Engineer: The target is a bacterial response regulatory domain-containing protein, with this sequence: MNVIDILIIEDNRHDEVMILDALREHNIQDKIHVLRDGKEALDYFFGPQGCLGKVGICYPRVVLLDLNLPKVGGIEVLKRLKSDERTRDIPVIIFTSSDEAKDRNESSLLGANSYIVKPLNANCFSRSVADIASYWLMMNRTPYREA

The starting minibinder is: MSEEERRRRRKFEELFGPLFFAMLAKLYYAEDKGMKEGVKDLRKFREDMIDFWPSLDSFSDSDFKRLREFAKEFKKLVEEVEKEAQ

A model of the two together, with the target as the first chain:
Amino acid sequence: MNVIDILIIEDNRHDEVMILDALREHNIQDKIHVLRDGKEALDYFFGPQGCLGKVGICYPRVVLLDLNLPKVGGIEVLKRLKSDERTRDIPVIIFTSSDEAKDRNESSLLGANSYIVKPLNANCFSRSVADIASYWLMMNRTPYREA
Amino acid sequence: MSEEERRRRRKFEELFGPLFFAMLAKLYYAEDKGMKEGVKDLRKFREDMIDFWPSLDSFSDSDFKRLREFAKEFKKLVEEVEKEAQ
């Protein structure tokens, strides 16, 4: 049974390791994919061999998205995901060091599901990752099922 | 899920999510400050919100009423944490 499919879009290797460690520590090990820039993210979803080119739904259950990405920035990735009918229902959690009001406001207007500023304290960082994942795993186990 | 229920779910999530993450932010603040009572209270509140989700009745008016009660309770908790921080 594949309960979790978490896509992490993060270019910082230290943060990537901390995120993965937090998820493993809380037994979230099913299917985790890591992408390191916005171009990889767009290719993953919209490229020739991406999720949209496959039969059936192969989307991540949740996306953890850093705004500060090389090549294609996180705001552009968010915009693309939320503007396409095929991907706009995928929950996108902004997890970024940016605490600027502009980034928060634009992310909200574009449809980000949550905006979390990366905690500086390592223990807080780890717990925030686990709580974000648990929240969206909780949402995926909605008490209502379609008949 | 019906179209009406899907619409109610999106509306509910737009209220539930920000409240839940505001609670997490305050919990992390209380933990960082070493506030034992604040941490205990916020952890219980977190558990109550997590248990609330599977108890939902198709995002009914009753569910929204309970969500508003959570928001009011959270405001009181924040005030108590702020007093303890002093």
């Amino acid at each position: 049974m594949n309960v979790i499919d978490i896509l992490i879009i993060e270019d910082n290797r230290h943060d990537e390791v901390m995120i993965l460690d937090a998820l493993r520590e809380h037994n979230i090990q099913d299917k985790i994919h890591v992408l390191r820039d916005g171009k990889e993210a767009l290719d993953y979803f919209f490229g020739p061999q991406g999720c949209l080119g496959k039969v059936g739904i192969c989307y991540p259950r949740v996306v953890l998205l850093d705004l500060n990405l090389p090549k294609v920035g996180g705001i552009e990735v968010l915009k693309r995901l939320k503007s396409d009918e095929r991907t706009r229902d995928i929950p996108v959690i902004i997890f970024t060091s940016s605490d600027e009001a502009k980034d928060r406001n634009e992310s909200s207007l574009l449809g980000a599901n949550s905006y979390i500023v990366k905690p500086l304290n390592a223990n807080c960082f780890s717990r925030s990752v686990a709580d974000i994942a648990s929240y969206w795993l909780m949402m995926n186990r909605t008490p209502y099922r379609e008949a | 899920m019906s179209e009406e229920e899907r619409r109610r779910r999106r509306k509910f999530e737009e209220l539930f999510g920000p409240l839940f993450f505001a609670m997490l932010a305050k919990l992390y603040y209380a933990e960082d400050k070493g506030m034992k009572e604040g941490v205990k209270d916020l952890r219980k509140f977190r558990e109550d919100m997590i248990d609330f989700w599977p108890s939902l009745d198709s995002f009914s008016d009753s569910d929204f009423k309970r969500l508003r009660e959570f928001a009011k309770e959270f405001k009181k908790l924040v005030e108590e944490v702020e007093k303890e921080a002093q």

Analyst: Every structure and binding outcome we discuss is a computed prediction, not a measurement.

Engineer: The first mutant of the binder is Met1Lys/Phe21Asn/Tyr28Thr/Ile50Leu. What do the old residues touch?

Analyst: Met1 is in a loop, Phe21 and Tyr28 in helix 1, and Ile50 in helix 2, but the starting design has no reliable placement on the target, so their partners are unknown. The predicted effect is negative. The mutant is also unplaced, leaving no contacts to explain why.

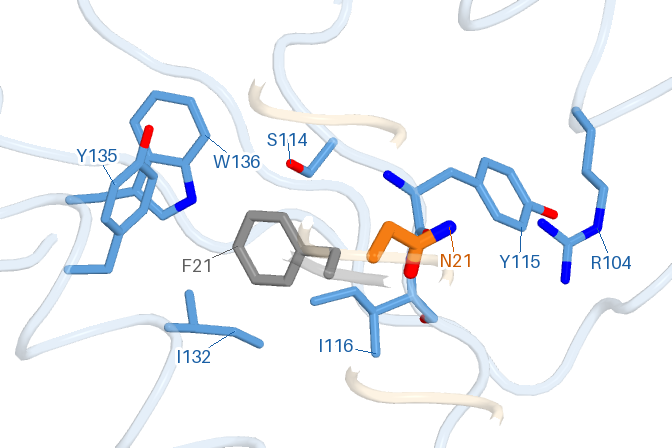
The binder's Phe21Asn is shown with target Ile116, Tyr135 and Trp136, with the old side chain gray, the new one orange and target residues blue. In every panel, a dashed line is a polar contact in that particular model; only those that persist from model to model count as bonds in the text.

Engineer: What about Phe20Tyr, which adds a hydroxyl in helix 1?

Analyst: Phe20 has no dependable partner yet. Predicted affinity is essentially unchanged, and the binding mode remains unresolved. We keep the starting design as the baseline.

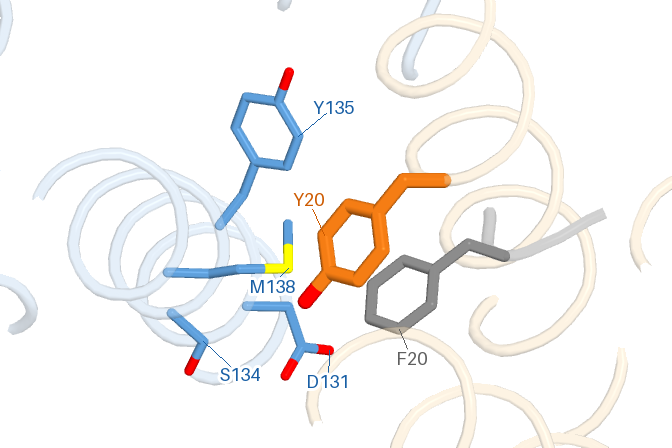
Phe20Tyr is shown with target Asp131, Ser134, Tyr135 and Met138.

Engineer: And Arg46Trp, in helix 2?

Analyst: Arg46's contacts are likewise uncertain. Trading its positive charge for a bulky ring is expected to reduce affinity. Neither version docks convincingly, so the cause is unclear.

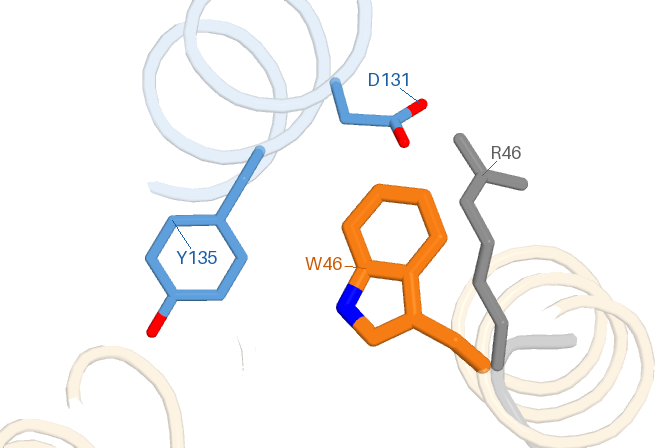
Arg46Trp is shown with target Asp131 and Tyr135.

Engineer: How does Arg6Gln/Phe21Leu/Leu24Arg/Tyr28Arg fare?

Analyst: All four sit in helix 1, without established partners. Together they are predicted to destabilize the complex, and still no clear pose emerges. Replacing Leu24 and Tyr28 with charged residues may spoil a hydrophobic face, but no change is isolated.

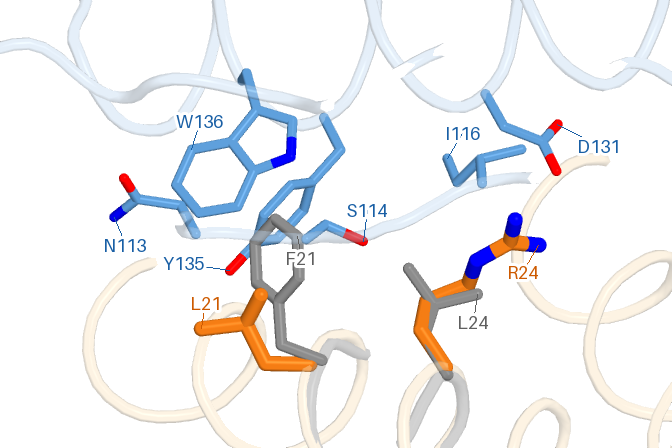
Phe21Leu and Leu24Arg are shown with target Ile116, Asp131 and Tyr135, with the old binder laid onto the new pose.

Engineer: Staying in helix 1, what does Arg9Ile do?

Analyst: Arg9 has no contact we can trust. The predicted effect is about neutral, and the hydrophobic replacement leaves the binder's position just as uncertain. The baseline stays.

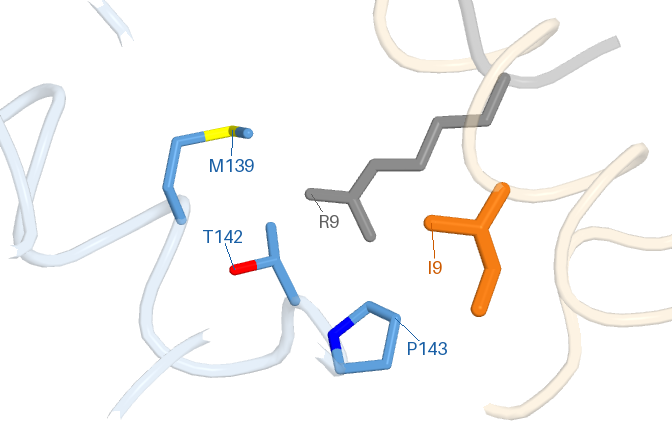
Arg9Ile is shown with target Met139, Thr142 and Pro143.

Engineer: What about Tyr29Lys, further along that helix?

Analyst: Tyr29 also lacks a defined partner. This change is predicted to stabilize the complex. The binder now takes a definite pose, with Lys29 forming a salt bridge to Asp99 in a target loop. Pairing opposite charges probably helps fix the helix in one orientation. This mutant becomes the baseline.

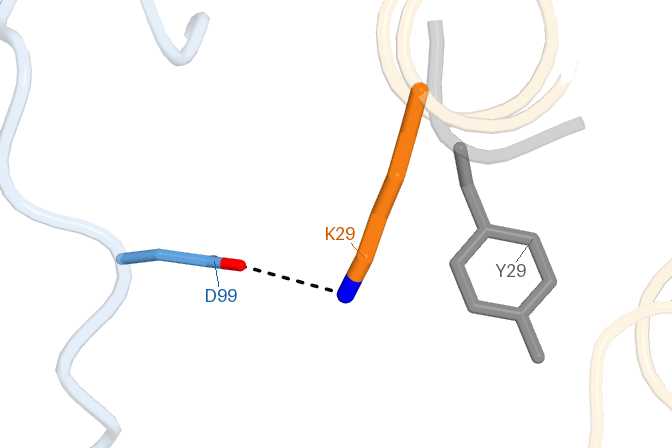
Tyr29Lys is shown with target Asp99, with the old binder laid onto the new pose.

Engineer: Next is Glu31Ile/Arg46Lys/Trp53Phe/Arg66Lys. What do those residues do in this pose?

Analyst: Glu31, in helix 1, lies against target Cys124 and forms a salt bridge with Arg127. In helix 2, Arg46 pairs with target Asp131, while Trp53 rests on Ser134, Tyr135 and Met138. Arg66, in helix 3, makes no lasting contact. The predicted effect is strongly negative, and the defined pose is lost. Removing Glu31's charge and shrinking the ring at 53 are plausible causes, though the changes cannot be separated.

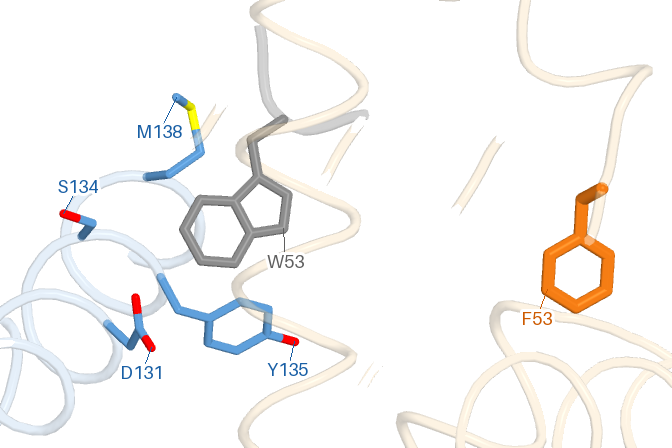
Trp53Phe is shown with target Ser134, Tyr135 and Met138, with the mutant laid onto the baseline's pose.

Engineer: Gly17, in helix 1, only grazes target Tyr135. What happens with Gly17Asn?

Analyst: It is expected to reduce affinity sharply. The binder no longer settles on the target, so Asn17 has no assignable contacts. This particular arrangement may lack room for a side chain where glycine had none.

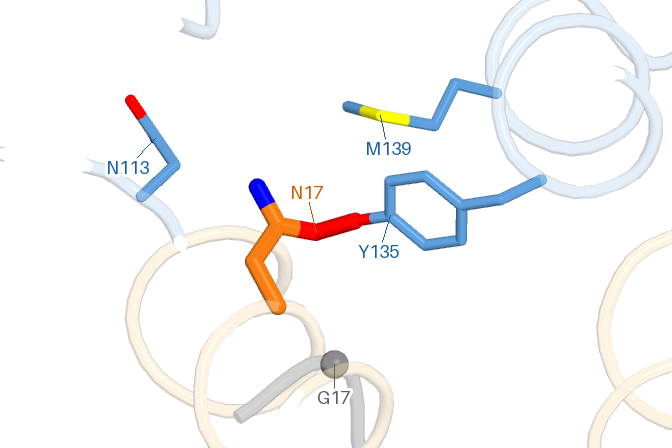
Gly17Asn is shown with target Asn113, Tyr135 and Met139.

Engineer: How about Arg6Glu/Glu13Lys/Leu24Arg/Leu56Met?

Analyst: In helix 1, Arg6 brushes target Pro143, Glu13 lies against Trp136 and Met139, and Leu24 against Asp131. The binder's loop residue Leu56 also meets Met139. The combination is predicted to destabilize the complex severely, with no trustworthy pose remaining. Reversing two charges and putting another into the packed face could each contribute.

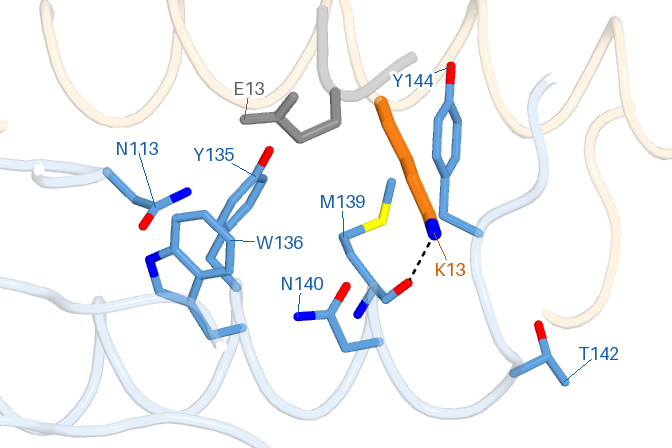
Glu13Lys is shown with target Tyr135, Trp136 and Met139.

Engineer: And Glu13Ser alone, at that contact with target Trp136 and Met139?

Analyst: The predicted effect is negative, and the docking becomes uncertain again. Serine is probably too short to cover the surface that glutamate reaches, and it also gives up the charge. We keep Glu13.

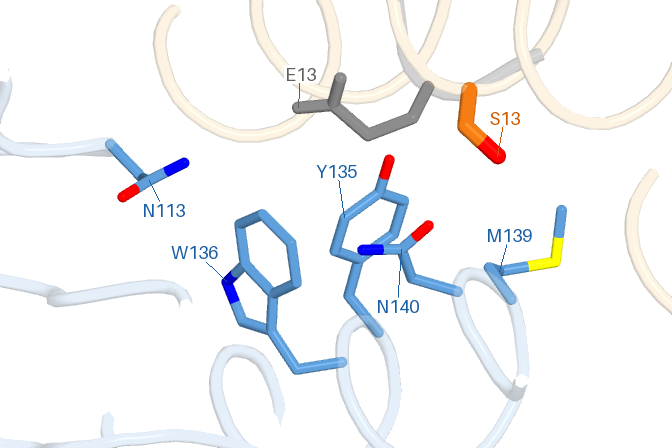
Glu13Ser is shown with target Tyr135, Trp136 and Met139.

Engineer: Ala25, in helix 1, makes only light contact with target Tyr115 and Ile116. What does Ala25Asn do?

Analyst: This change is expected to enhance affinity. Asn25 hydrogen-bonds to the backbone of Tyr115 and Val117 and packs against Ile116, which the binder's Leu24 now reaches too. An amide can both donate and accept hydrogen bonds, so it likely satisfies the exposed edge of this target strand as a methyl group cannot. Asn25 joins Lys29 in the baseline.

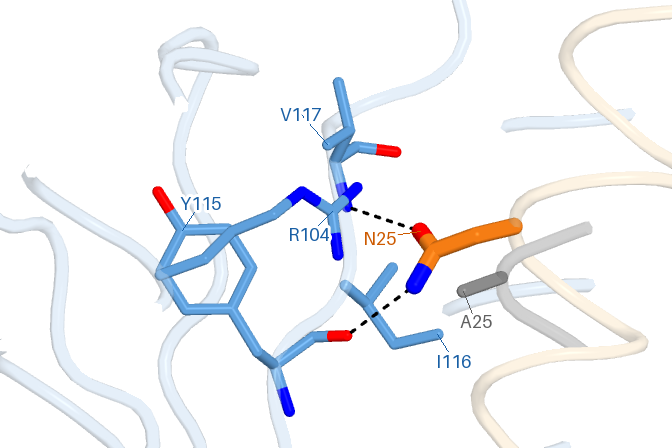
Ala25Asn is shown with target Tyr115, Ile116 and Val117.

Engineer: Tyr28 sits against target Pro119, Cys124, Arg127 and Ser128, and hydrogen-bonds to Asp131. What about Tyr28Phe?

Analyst: Predicted affinity stays about level. Phe28 keeps the packing but loses the bond to Asp131, and a hydrogen bond from the binder's Glu13 to target Tyr135 also disappears. The ring seems to matter more than its hydroxyl. The baseline retains Tyr28.

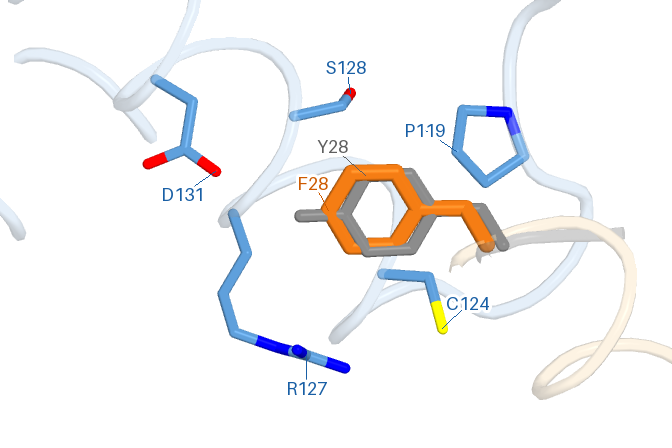
Tyr28Phe is shown with target Pro119, Cys124, Arg127, Ser128 and Asp131.

Engineer: What happens with Phe12Ile/Leu24Lys/Lys29His/Glu31Asp, all in helix 1?

Analyst: Phe12 rests on target Tyr135 and Met139, and Leu24 on Ile116 and Asp131. Lys29 pairs with target Asp99, and Glu31 with Arg127, while also touching Cys124. The predicted effect is strongly negative, and the binder has no clear placement. Histidine is mostly neutral and aspartate has less reach than glutamate, so both salt bridges may fail, but the packing changes could matter as much.

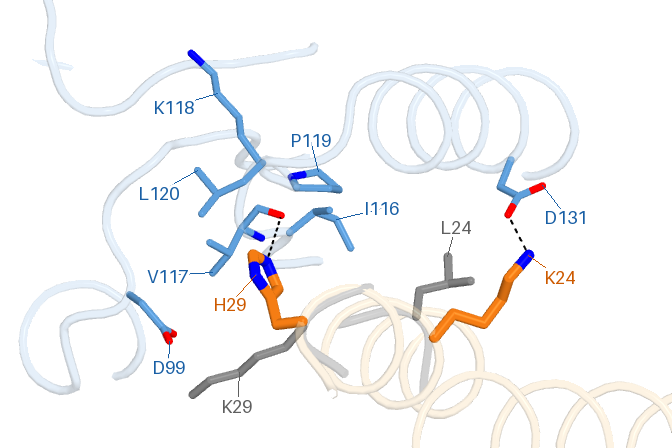
Lys29His and Leu24Lys are shown with target Asp99, Ile116 and Asp131.

Engineer: And Gly17Asn/Pro54Met/Asp63Lys/Arg66Lys?

Analyst: Gly17 still just skims target Tyr135. Pro54, in helix 2, and Asp63 and Arg66, in helix 3, have no persistent target contacts. This mutant is predicted to stabilize the complex, and it becomes the baseline.

The pose shifts. Asn17 hydrogen-bonds to Tyr135 and packs against it and Trp136, while Met54 lies on target Met139. Neither new lysine holds a target contact. The binder's Tyr28 now reaches Ile116, Ile50 meets Met139, and Trp53 hydrogen-bonds to the Met139 backbone. In exchange, Arg9 loses its bond to that backbone, Phe12 leaves Met139, and Glu13 loses its bond to Tyr135.

Engineer: Why does Gly17Asn behave so differently from before?

Analyst: Its surroundings differ, with Asn25 present and three other changes alongside it. The shifted pose may make room for the amide, as helix 2 takes over Met139 from helix 1. No single change can be given the credit.

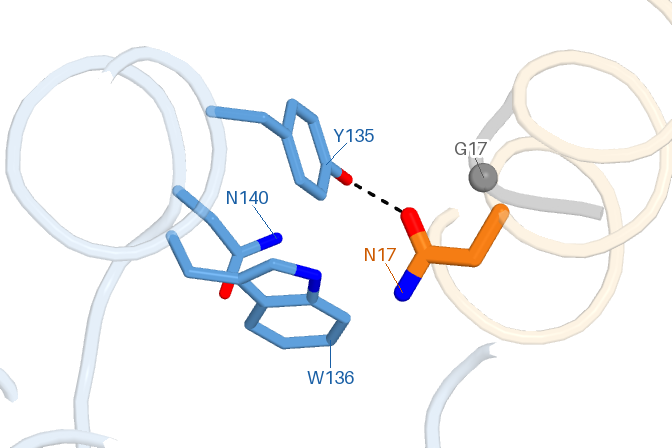
Gly17Asn is shown with target Tyr135, Trp136 and Asn140.

Engineer: Glu31 still touches target Cys124 and pairs with Arg127. What does Glu31Trp do?

Analyst: A large drop in affinity is expected, and the pose is no longer well defined. Tryptophan cannot form the salt bridge and may be too bulky here. The mutants containing Ile31 or Asp31 also fare badly in the predictions, consistent with a need for both glutamate's charge and its length.

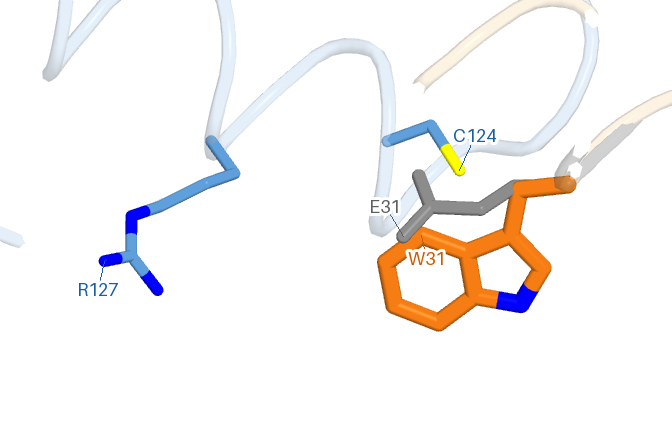
Glu31Trp is shown with target Cys124 and Arg127.

Engineer: Ile50, in helix 2, packs against target Met139. What about Ile50Leu?

Analyst: It is predicted to destabilize the complex markedly. Leu50 keeps no consistent contact with the target. The two side chains are the same size but branch differently, so shape probably matters here, although that lost contact hardly explains so large an effect. Ile50 stays.

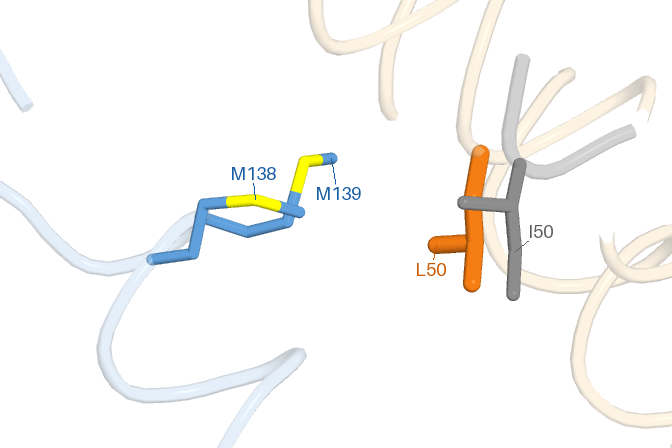
Ile50Leu is shown with target Met138 and Met139.

Engineer: Which design is best overall?

Analyst: It is the one carrying Gly17Asn/Ala25Asn/Tyr29Lys/Pro54Met/Asp63Lys/Arg66Lys. It is predicted to bind far better than the start, with a well-defined interface. Its sequence is: MSEEERRRRRKFEELFNPLFFAMLNKLYKAEDKGMKEGVKDLRKFREDMIDFWMSLDSFSDSKFKKLREFAKEFKKLVEEVEKEAQ

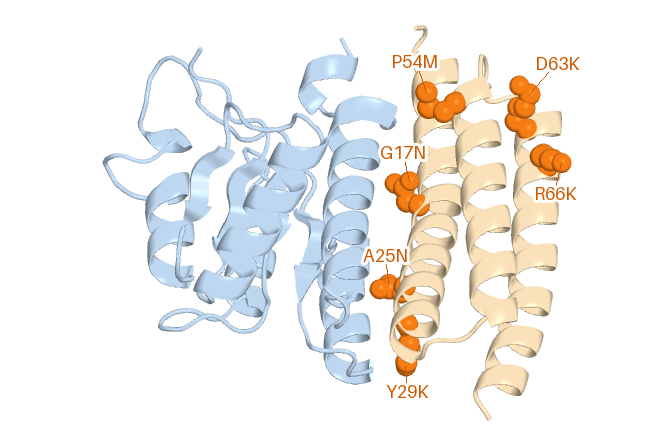
The whole final complex is shown with the target pale blue, the binder pale orange and the side chains that differ from the start as orange spheres.

Engineer: So what does this target want from a binder?

Analyst: The predictions favor a long helix with a hydrophobic face and precisely placed polar anchors. On binder helix 1, Lys29 supplies a positive charge for target Asp99, Glu31 a long acidic side chain for Arg127, and Asn25 an amide for the backbone of Tyr115 and Val117. Asp32 adds hydrogen bonds to the backbone of target Leu120 and Asn121, though it is never varied.

The binder's Phe16, Phe20 and Phe21 gather around target Tyr135, while Phe21, Leu24 and Tyr28 cover Ile116. Position 28 accepts either tyrosine or phenylalanine. Asn17 suits target Tyr135 and Trp136, but is favored only with its accompanying changes.

On helix 2, Arg46 pairs with target Asp131, and hydrophobic Ile50, Trp53 and Met54 surround Met139. The binder's Arg43 sits near the like-charged target Arg127, a possible weakness that remains untested.

The predictions argue against replacing Glu31 or swapping Ile50 even for leucine. With less certainty, they disfavor losing the charge at 46, shortening Glu13, placing a positive charge at 24, or removing the rings at 21 and 28. They also favor judging each change in context, since a side chain that fails in one pose may fit another.